# Mutating a minibinder against a Deinococcus UspA family protein

The target is a nucleotide-binding universal stress UspA family protein from Deinococcus.

Target sequence: MFRHLLVPVDHHPACHPAAHHAYDLTRALGGRVTLLHILERDTPPERTSADRHLETLAAGARRPPARVVLPVRDHDVQGAIAHYARKHAADLIVLGISGAGGLTDDALGKFAVNLARLSALPVHLTGSRPPSEAVPSRWVQVLGDRHRAAHPGVDGARSEP

Starting minibinder: RSLSMLVSIAKNAVEDEALKHIGLSDEELKQVVIKLMKKNGFAKFPEKLVVEIAEEVVKLLRQ

Predicted structure:
């Protein structure tokens, strides 16, 4: 079970669905969320802007997430995230960038693979759908199969109405 | 305003193909990067944002 979910974000609202997905996961399963705001320039105006963005994004959570501003050195975004994740015992990284249609798995794929390698953590890629639809139909089907594991498979197939 | 994560995602998605065109001018390379970004999930982003990210990607490729 994942106990510490790390959500890297920047100023663009396309990062919001990943954060809301992490909130839904931890609401259902327990654990905590850290919002990790990537910051290219570590100046007081940029920190203030990042803090405001984190405040807005955190307001969508019922359980307050940790809010962290992470300055990036030498444009090494993936290295900075991986270092933070290892230092602070994160056990899952949640990524998702959504515009009107979201990013393809190909766009996030190289970034996610590199980040998983550097951090030694699983990386969860989220879709562009609203978090209220976060329970996949596959999960519902699996739970149904488990409840039916103790009976013969003939019940639902040929029995009538 | 910092878009470091979006720029990093775009660079990772396009850099292998974009580097084949490194001999082009900055503007020509930017247009190649824009085209590649649109093929890699950025097509539905606002055009102004795509251009802004592409400019930063070109700068990083030239380093």
């Amino acid at each position: 079970m994942f106990r510490h979910l790390l959500v890297p974000v920047d100023h663009h609202p396309a990062c919001h669905p990943a954060a809301h997905h992490a909130y839904d996961l931890t609401r259902a399963l327990g654990g905590r969320v850290t919002l990790l705001h990537i910051l290219e320039r570590d100046t007081p105006p940029e920190r203030t802007s990042a803090d405001r963005h984190l405040e807005t994004l955190a307001a969508g959570a019922r359980r307050p997430p940790a809010r962290v501003v992470l300055p990036v050195r030498d444009h090494d975004v993936q290295g900075a995230i991986a270092h933070y994740a290892r230092k602070h015992a994160a056990d899952l990284i949640v990524l998702g960038i959504s515009g009107a249609g979201g990013l393809t798995d190909d766009a996030l794929g190289k970034f996610a693979v590199n980040l998983a390698r550097l951090s030694a953590l699983p990386v969860h890629l989220t879709g562009s759908r609203p978090p209220s639809e976060a329970v996949p139909s596959r999960w519902v089907q699996v739970l149904g199969d488990r409840h039916r594991a103790a009976h013969p498979g003939v019940d639902g197939a040929r029995s009538e109405p | 305003r910092s878009l470091s994560m979006l720029v990093s995602i775009a660079k990772n998605a396009v850099e292998d193909e974009a580097l084949k065109h490194i001999g082009l001018s900055d503007e020509e390379l930017k247009q190649v990067v824009i085209k590649l970004m649109k093929k890699n999930g950025f097509a539905k982003f606002p055009e102004k944002l795509v251009v802004e990210i592409a400019e930063e990607v070109v700068k990083l490729l030239r380093q």

All structures and effects on binding described here come from computational prediction, not from laboratory measurement.

## N12H + A13Y

Q: In helix 1 of the starting binder, our first baseline, Asn12 rests against target Phe111 and hydrogen-bonds to Asn114, while binder Ala13 grazes target Ala107 and Lys110. Is N12H + A13Y deleterious to binding?

A: Yes, it is predicted to be severely deleterious, and the baseline stays. The mutant cannot be reliably placed on the target. A lost hydrogen bond or crowding by the new rings could be responsible.

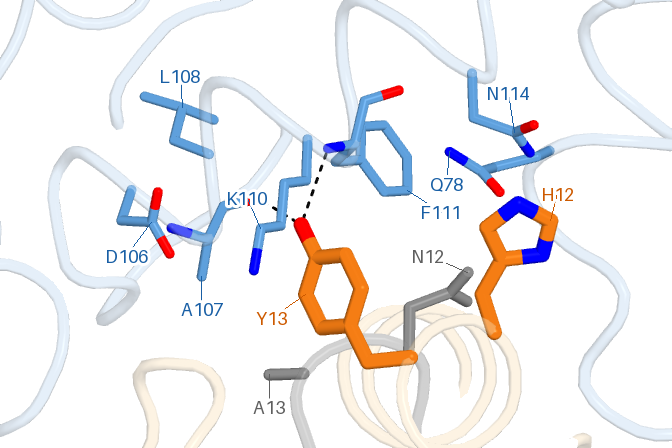
N12H + A13Y near target Ala107, Lys110, Phe111 and Asn114, with old side chains gray, new ones orange and target residues blue. These views use one predicted model apiece and draw its polar contacts as dashes; the text counts only contacts that most of the models share.

## A13R + F45I

Q: Binder Ala13 makes only glancing contact, whereas Phe45, in a binder loop, lies against target Ile97, Ser98, Gly99 and Leu103. A13R + F45I would impair recognition. True?

A: True, predicted recognition falls sharply, and no dependable binding arrangement emerges. Arginine may be too long or repelled by target Lys110, and isoleucine may cover less surface than the ring it replaces.

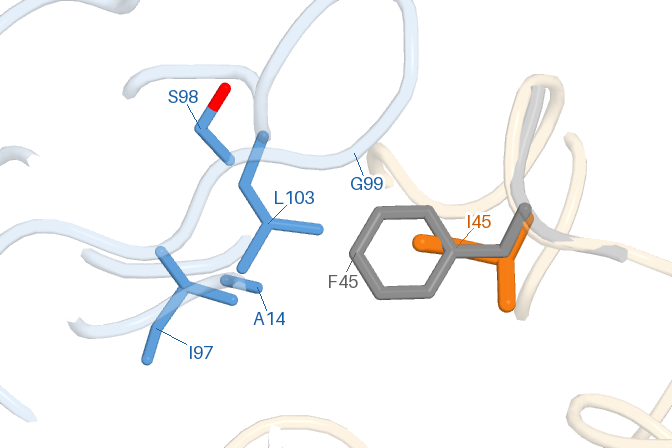
F45I laid onto the baseline pose, beside target Ile97, Ser98, Gly99 and Leu103.

## L6N

Q: Leu6, in binder helix 1, touches target His12 and Ile97, and its backbone hydrogen-bonds to Asp10. Is L6N favourable or unfavourable for binding?

A: Strongly unfavourable in the prediction, which leaves the binder's position uncertain. Asparagine is close to leucine in size but polar, so it probably makes a poor partner for target Ile97.

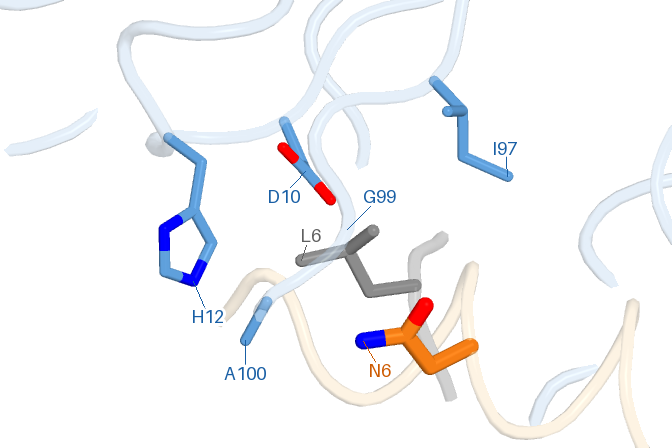
L6N with target Asp10, His12 and Ile97.

## D16L + F45L

Q: Asp16, in binder helix 1, forms a salt bridge with target Lys110, and binder Phe45 covers the patch around target Ile97 and Leu103. Is D16L + F45L deleterious?

A: Yes, modelled binding is weaker, with no trustworthy placement. Leucine can reproduce neither aspartate's charge nor phenylalanine's flat face, and either loss could matter.

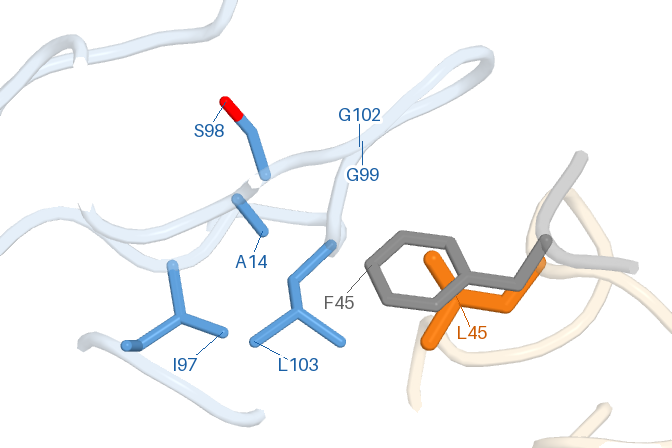
F45L with target Ile97, Ser98, Gly99 and Leu103.

## A13L

Q: A13L changes only the small binder residue that brushes target Ala107 and Lys110. It would impair recognition. True?

A: True, recognition is expected to suffer badly. No clear binding geometry is available to inspect, but alanine's light contact may reflect a tight space with little room for a larger side chain.

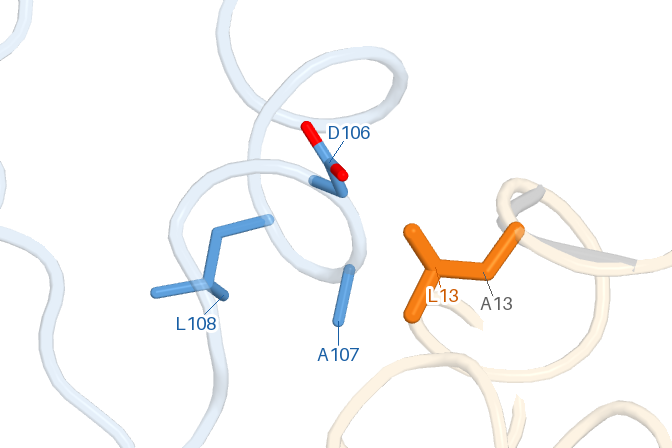
A13L superimposed on the baseline pose, near target Asp106, Ala107 and Leu108.

## Q63I

Q: Gln63, at the binder's C-terminus, just reaches target His75. Is Q63I favourable or unfavourable?

A: Neither; it looks neutral in the prediction and is not kept. Isoleucine makes the same faint contact, suggesting that a hydrophobic group finds little to bury itself against here.

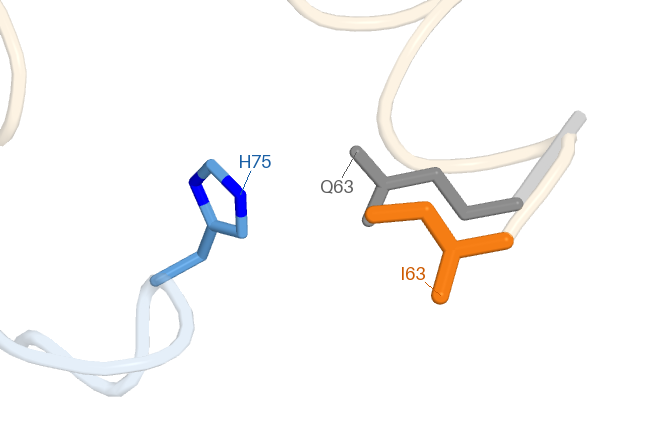
Q63I beside target His75.

## D16E

Q: D16E keeps the negative charge that pairs binder Asp16 with target Lys110, but lengthens the side chain by one carbon. Is it deleterious?

A: Yes, computed binding declines, and the binder's placement becomes doubtful. Charge alone seems insufficient, perhaps because the salt bridge depends on aspartate's shorter reach.

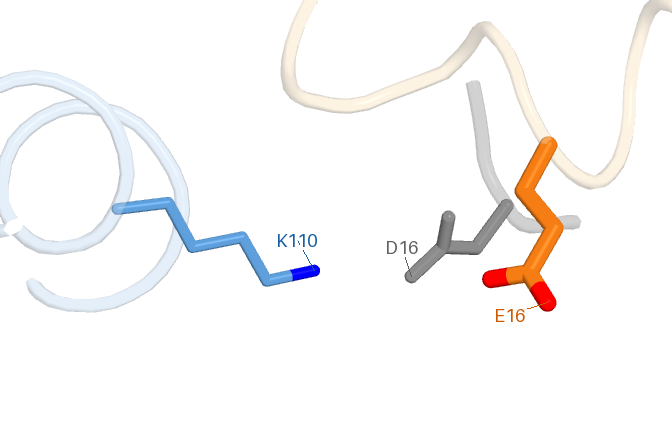
D16E beside target Lys110.

## A13W

Q: A13W puts the largest side chain where binder Ala13 skims target Ala107 and Lys110. Recognition would be impaired. True?

A: True, predicted recognition is worse, with no convincing bound arrangement. Crowding is again plausible, although tryptophan costs less than leucine, so the penalty does not simply follow size.

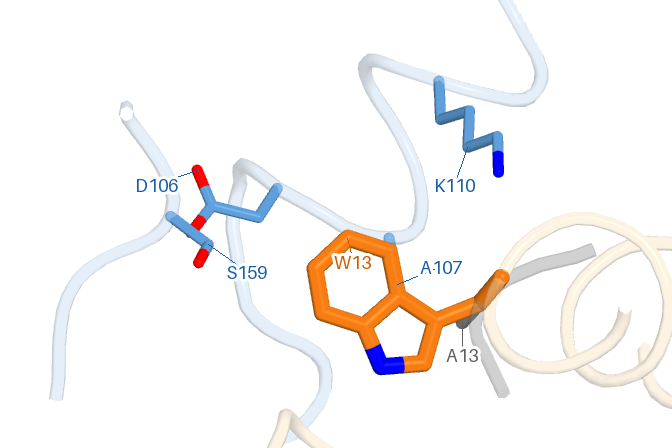
A13W with target Asp106, Ala107 and Lys110.

## S2V + Q63R

Q: Ser2, in the binder's opening loop, hydrogen-bonds through its backbone to target His11 and through its hydroxyl to the backbone of target Glu40. Binder Gln63 grazes target His75. Is S2V + Q63R favourable or unfavourable?

A: Unfavourable, according to the prediction, and the pose is unresolved. Valine's lack of a hydroxyl is a possible cause, but its effect cannot be separated from arginine's.

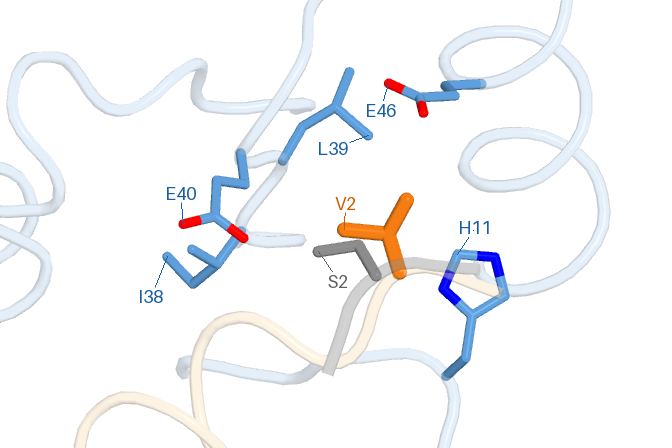
S2V with target His11, Ile38 and Glu40.

## A13I

Q: A13I places a branched hydrophobic side chain where binder Ala13 lightly meets target Ala107 and Lys110. Is it deleterious?

A: Yes, predicted binding is far poorer, again without a reliable pose. Like leucine and tryptophan, isoleucine probably needs more room than this site offers, and it is also less suited to a helix than alanine.

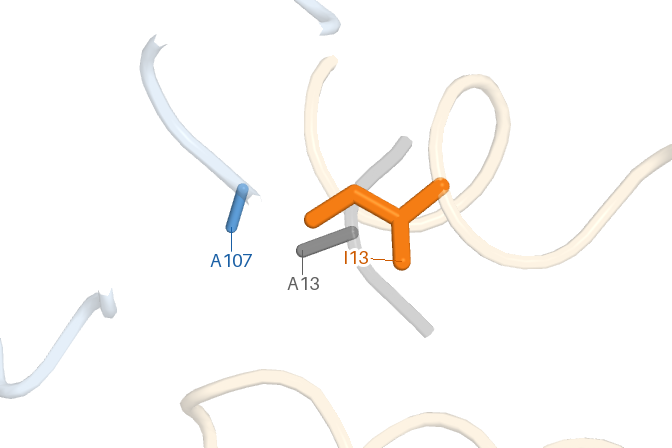
A13I beside target Ala107.

## Q63S

Q: Q63S shortens the binder's terminal glutamine, which hardly touches target His75. It would impair recognition. True?

A: Not true; modelled recognition stays about steady, and the starting design remains the baseline. Serine makes no lasting target contact, so this position appears to contribute little.

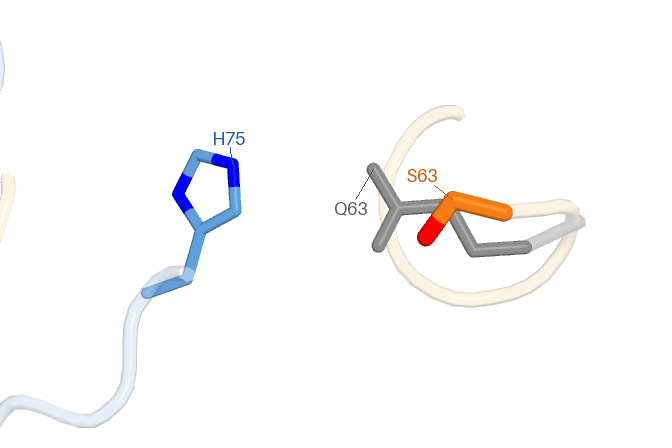
Q63S with target His75.

## M5W

Q: Met5, in binder helix 1, sits among target Pro8, Val9, Asp10, Ile38 and Phe111, with its backbone hydrogen-bonded to Asp10. Is M5W favourable or unfavourable?

A: Favourable in the prediction, and this mutant becomes the baseline. Tryptophan gives up target Val9 and the backbone bond but reaches Val77, Ile81 and Leu95, probably filling this largely hydrophobic pocket more completely.

The binder also shifts. Its Leu3 and Leu6 leave target His12, and Leu6 loses its bond to target Asp10. Binder Leu3 and Ser4 now engage target Glu40, with Leu3 also meeting target His75.

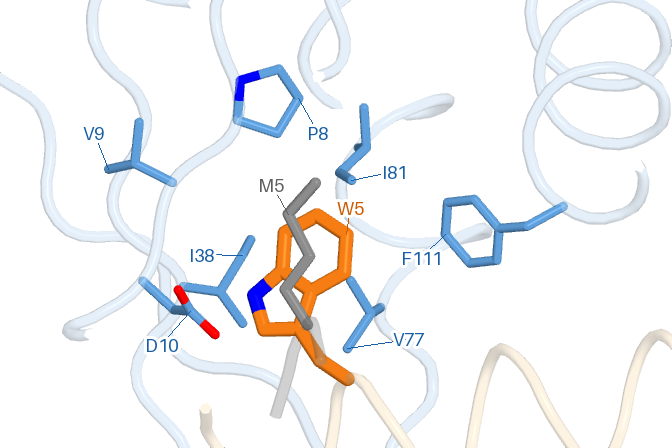
M5W among target Pro8, Asp10, Ile38, Val77, Ile81 and Phe111.

## W5H

Q: Binder Trp5 now contacts target Pro8, Asp10, Ile38, Val77, Ile81, Leu95 and Phe111. Is W5H deleterious?

A: Yes, expected binding weakens, so Trp5 stays. Histidine hydrogen-bonds to target Asp10 and still touches Ile38 and Val77, but loses the rest of the pocket. Its smaller, more polar ring apparently sacrifices more in hydrophobic packing than the new bond repays.

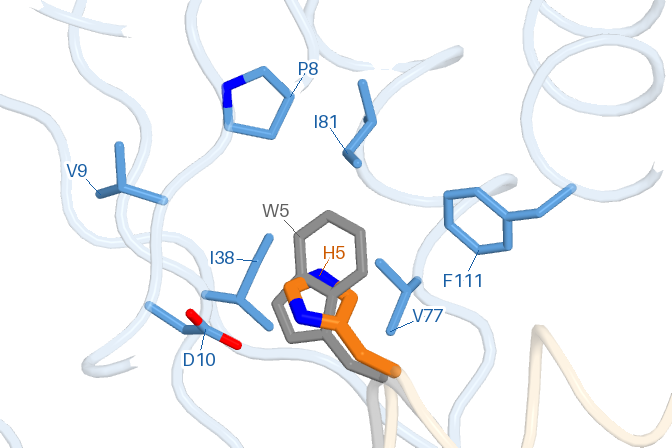
W5H among target Pro8, Asp10, Ile38, Val77 and Phe111.

## L3K + S8Q

Q: In binder helix 1, Leu3 leans on target His75 and bonds through its backbone to Glu40, while binder Ser8 touches target Val77. L3K + S8Q would impair recognition. True?

A: Not true; predicted recognition improves greatly, and both mutations join M5W in the baseline. Binder Lys3 preserves leucine's contacts. Gln8 stretches across target His75, Asp76, Val77, Gln78 and Phe111 and hydrogen-bonds to the Gln78 backbone.

Nearby, binder Asn12 trades a hydrogen bond to the backbone of target Lys110 for one to Gln78, and binder Asn40 loses its bond to Lys110. Glutamine's longer reach is an appealing explanation for the gain, but neither mutation is tested alone.

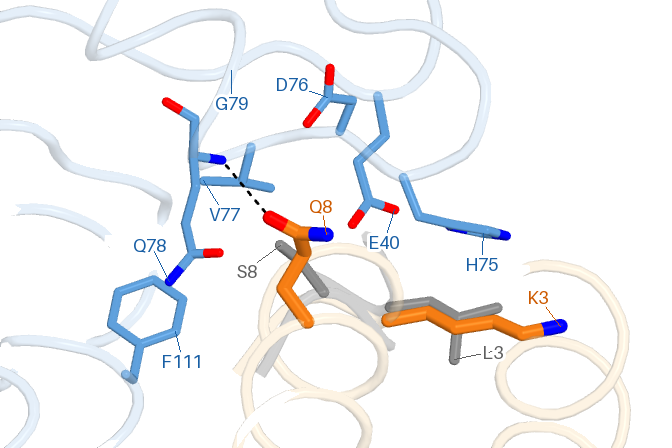
L3K + S8Q with target Glu40, His75, Asp76, Val77, Gln78 and Phe111.

## N40A

Q: Asn40, in binder helix 2, uses its backbone to hydrogen-bond with target Thr104. Is N40A favourable or unfavourable?

A: Favourable for computed binding, and it is added to the baseline. Alanine keeps the same backbone bonds, so the contacts do not explain the gain. It may stabilize the helix or remove a polar group that no longer has a partner on the target.

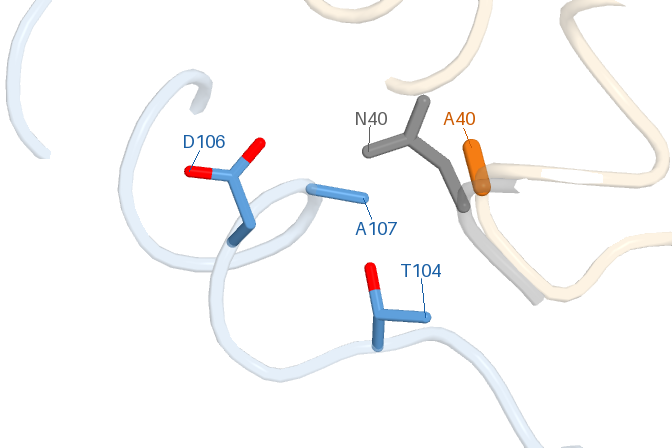
N40A near target Thr104, Asp106 and Ala107.

## S2A

Q: In this baseline, binder Ser2 nestles against target Asp10 and hydrogen-bonds to both Asp10 and Glu40. Is S2A deleterious?

A: Yes, predicted binding drops, and serine is retained. Alanine only brushes target Asp10, Glu40, Leu143 and Gly144, having no hydroxyl to offer the acidic groups. That loss is the likely cause, though binder Arg1 also comes close to the like-charged target Arg41.

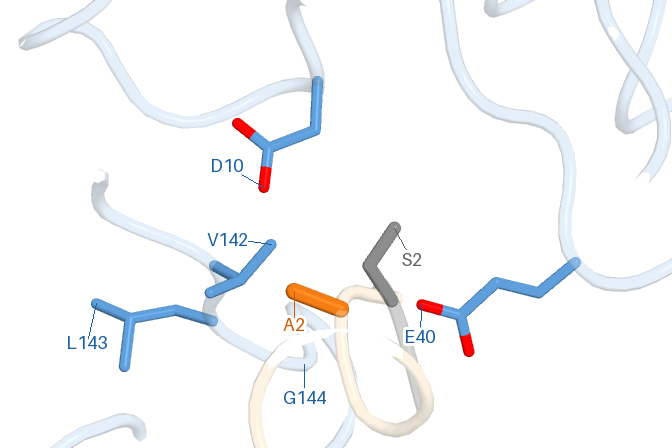
S2A with target Asp10, Glu40, Leu143 and Gly144.

## W5F + Q8S

Q: Binder Trp5 fills its pocket as far as target Leu95 and Ile97, and binder Gln8 spans target His75 to Gln78, plus Phe111. W5F + Q8S would impair recognition. True?

A: True, modelled recognition is impaired, and neither mutation is kept. Phenylalanine holds much of the pocket and touches target Ile81, but misses Leu95 and Ile97. Serine reaches only target Val77 and Phe111, losing the bond to Gln78. Either shortening could account for the decline.

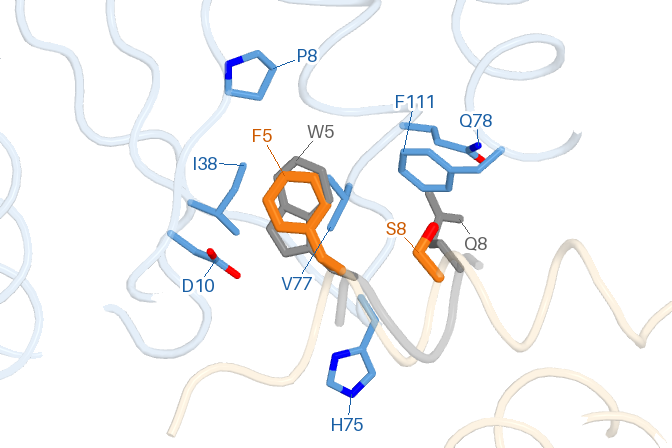
W5F + Q8S with target Pro8, Ile38, His75, Val77, Gln78 and Phe111.

## W5M

Q: W5M restores the original methionine where binder Trp5 touches target Pro8, Asp10, Ile38, Val77, Leu95, Ile97 and Phe111. Is it favourable or unfavourable?

A: Highly unfavourable in the prediction, so the baseline stands. Methionine contacts only target Pro8, Val9 and Asp10. Binder Leu6 returns to target His12, while binder Ser2 and Lys3 lose their bonds to target Glu40. This suggests that tryptophan both fills the pocket and helps position the binder's N-terminal end.

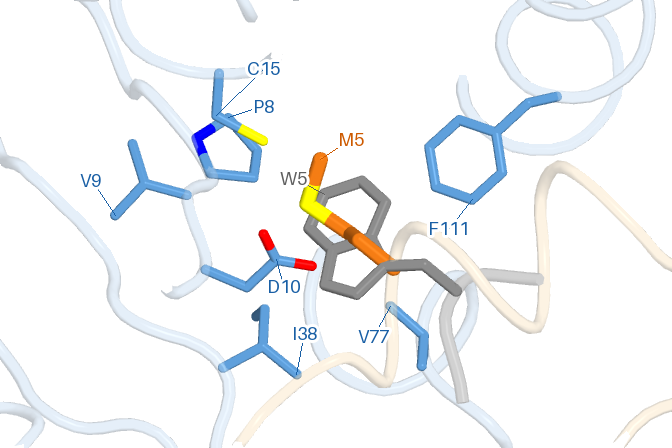
W5M among target Pro8, Val9, Asp10, Ile38, Val77 and Phe111.

## The final design: L3K + M5W + S8Q + N40A

The best design carries these four mutations. It is predicted to bind far better than the starting design, and its interface is modelled with confidence.

Final sequence: RSKSWLVQIAKNAVEDEALKHIGLSDEELKQVVIKLMKKAGFAKFPEKLVVEIAEEVVKLLRQ

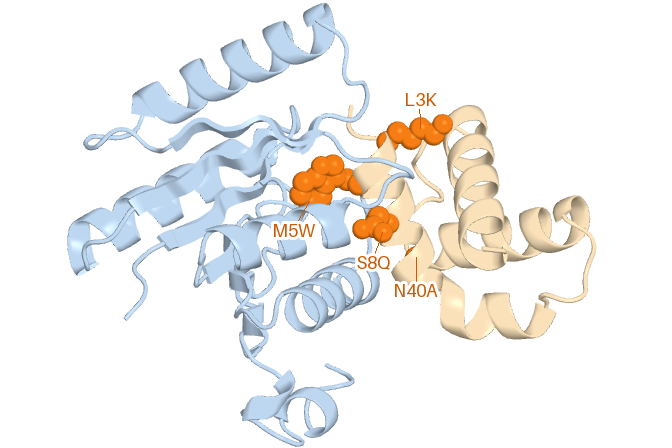
The final complex, with the target pale blue, the binder pale orange and side chains that differ from the start as orange spheres.

## What this target wants from a binder

The predictions favour an interface built on binder helix 1, with a large aromatic side chain at position 5. Tryptophan outperforms methionine and histidine in the pocket lined by target Pro8, Ile38, Val77, Leu95, Ile97 and Phe111. Binder Ile9, Phe42 and Phe45 add hydrophobic contact around target Leu103.

Around that core, the predictions favour well-placed polar groups: a hydroxyl at binder position 2 for target Asp10 and Glu40, and amides at binder positions 8 and 12 for target Gln78. The benefit of Gln8 is seen only together with Lys3, and Asn12 is never changed alone. Binder position 40 holds target Thr104 through its backbone, and alanine is preferred there to asparagine.

The changes to avoid, judged on the starting design, are enlarging binder Ala13, replacing Leu6 with polar asparagine and lengthening Asp16 to glutamate. A faint contact is a poor guide to spare room: binder position 63 accepts isoleucine or serine with little predicted effect, whereas every larger residue tried at position 13 weakens predicted binding.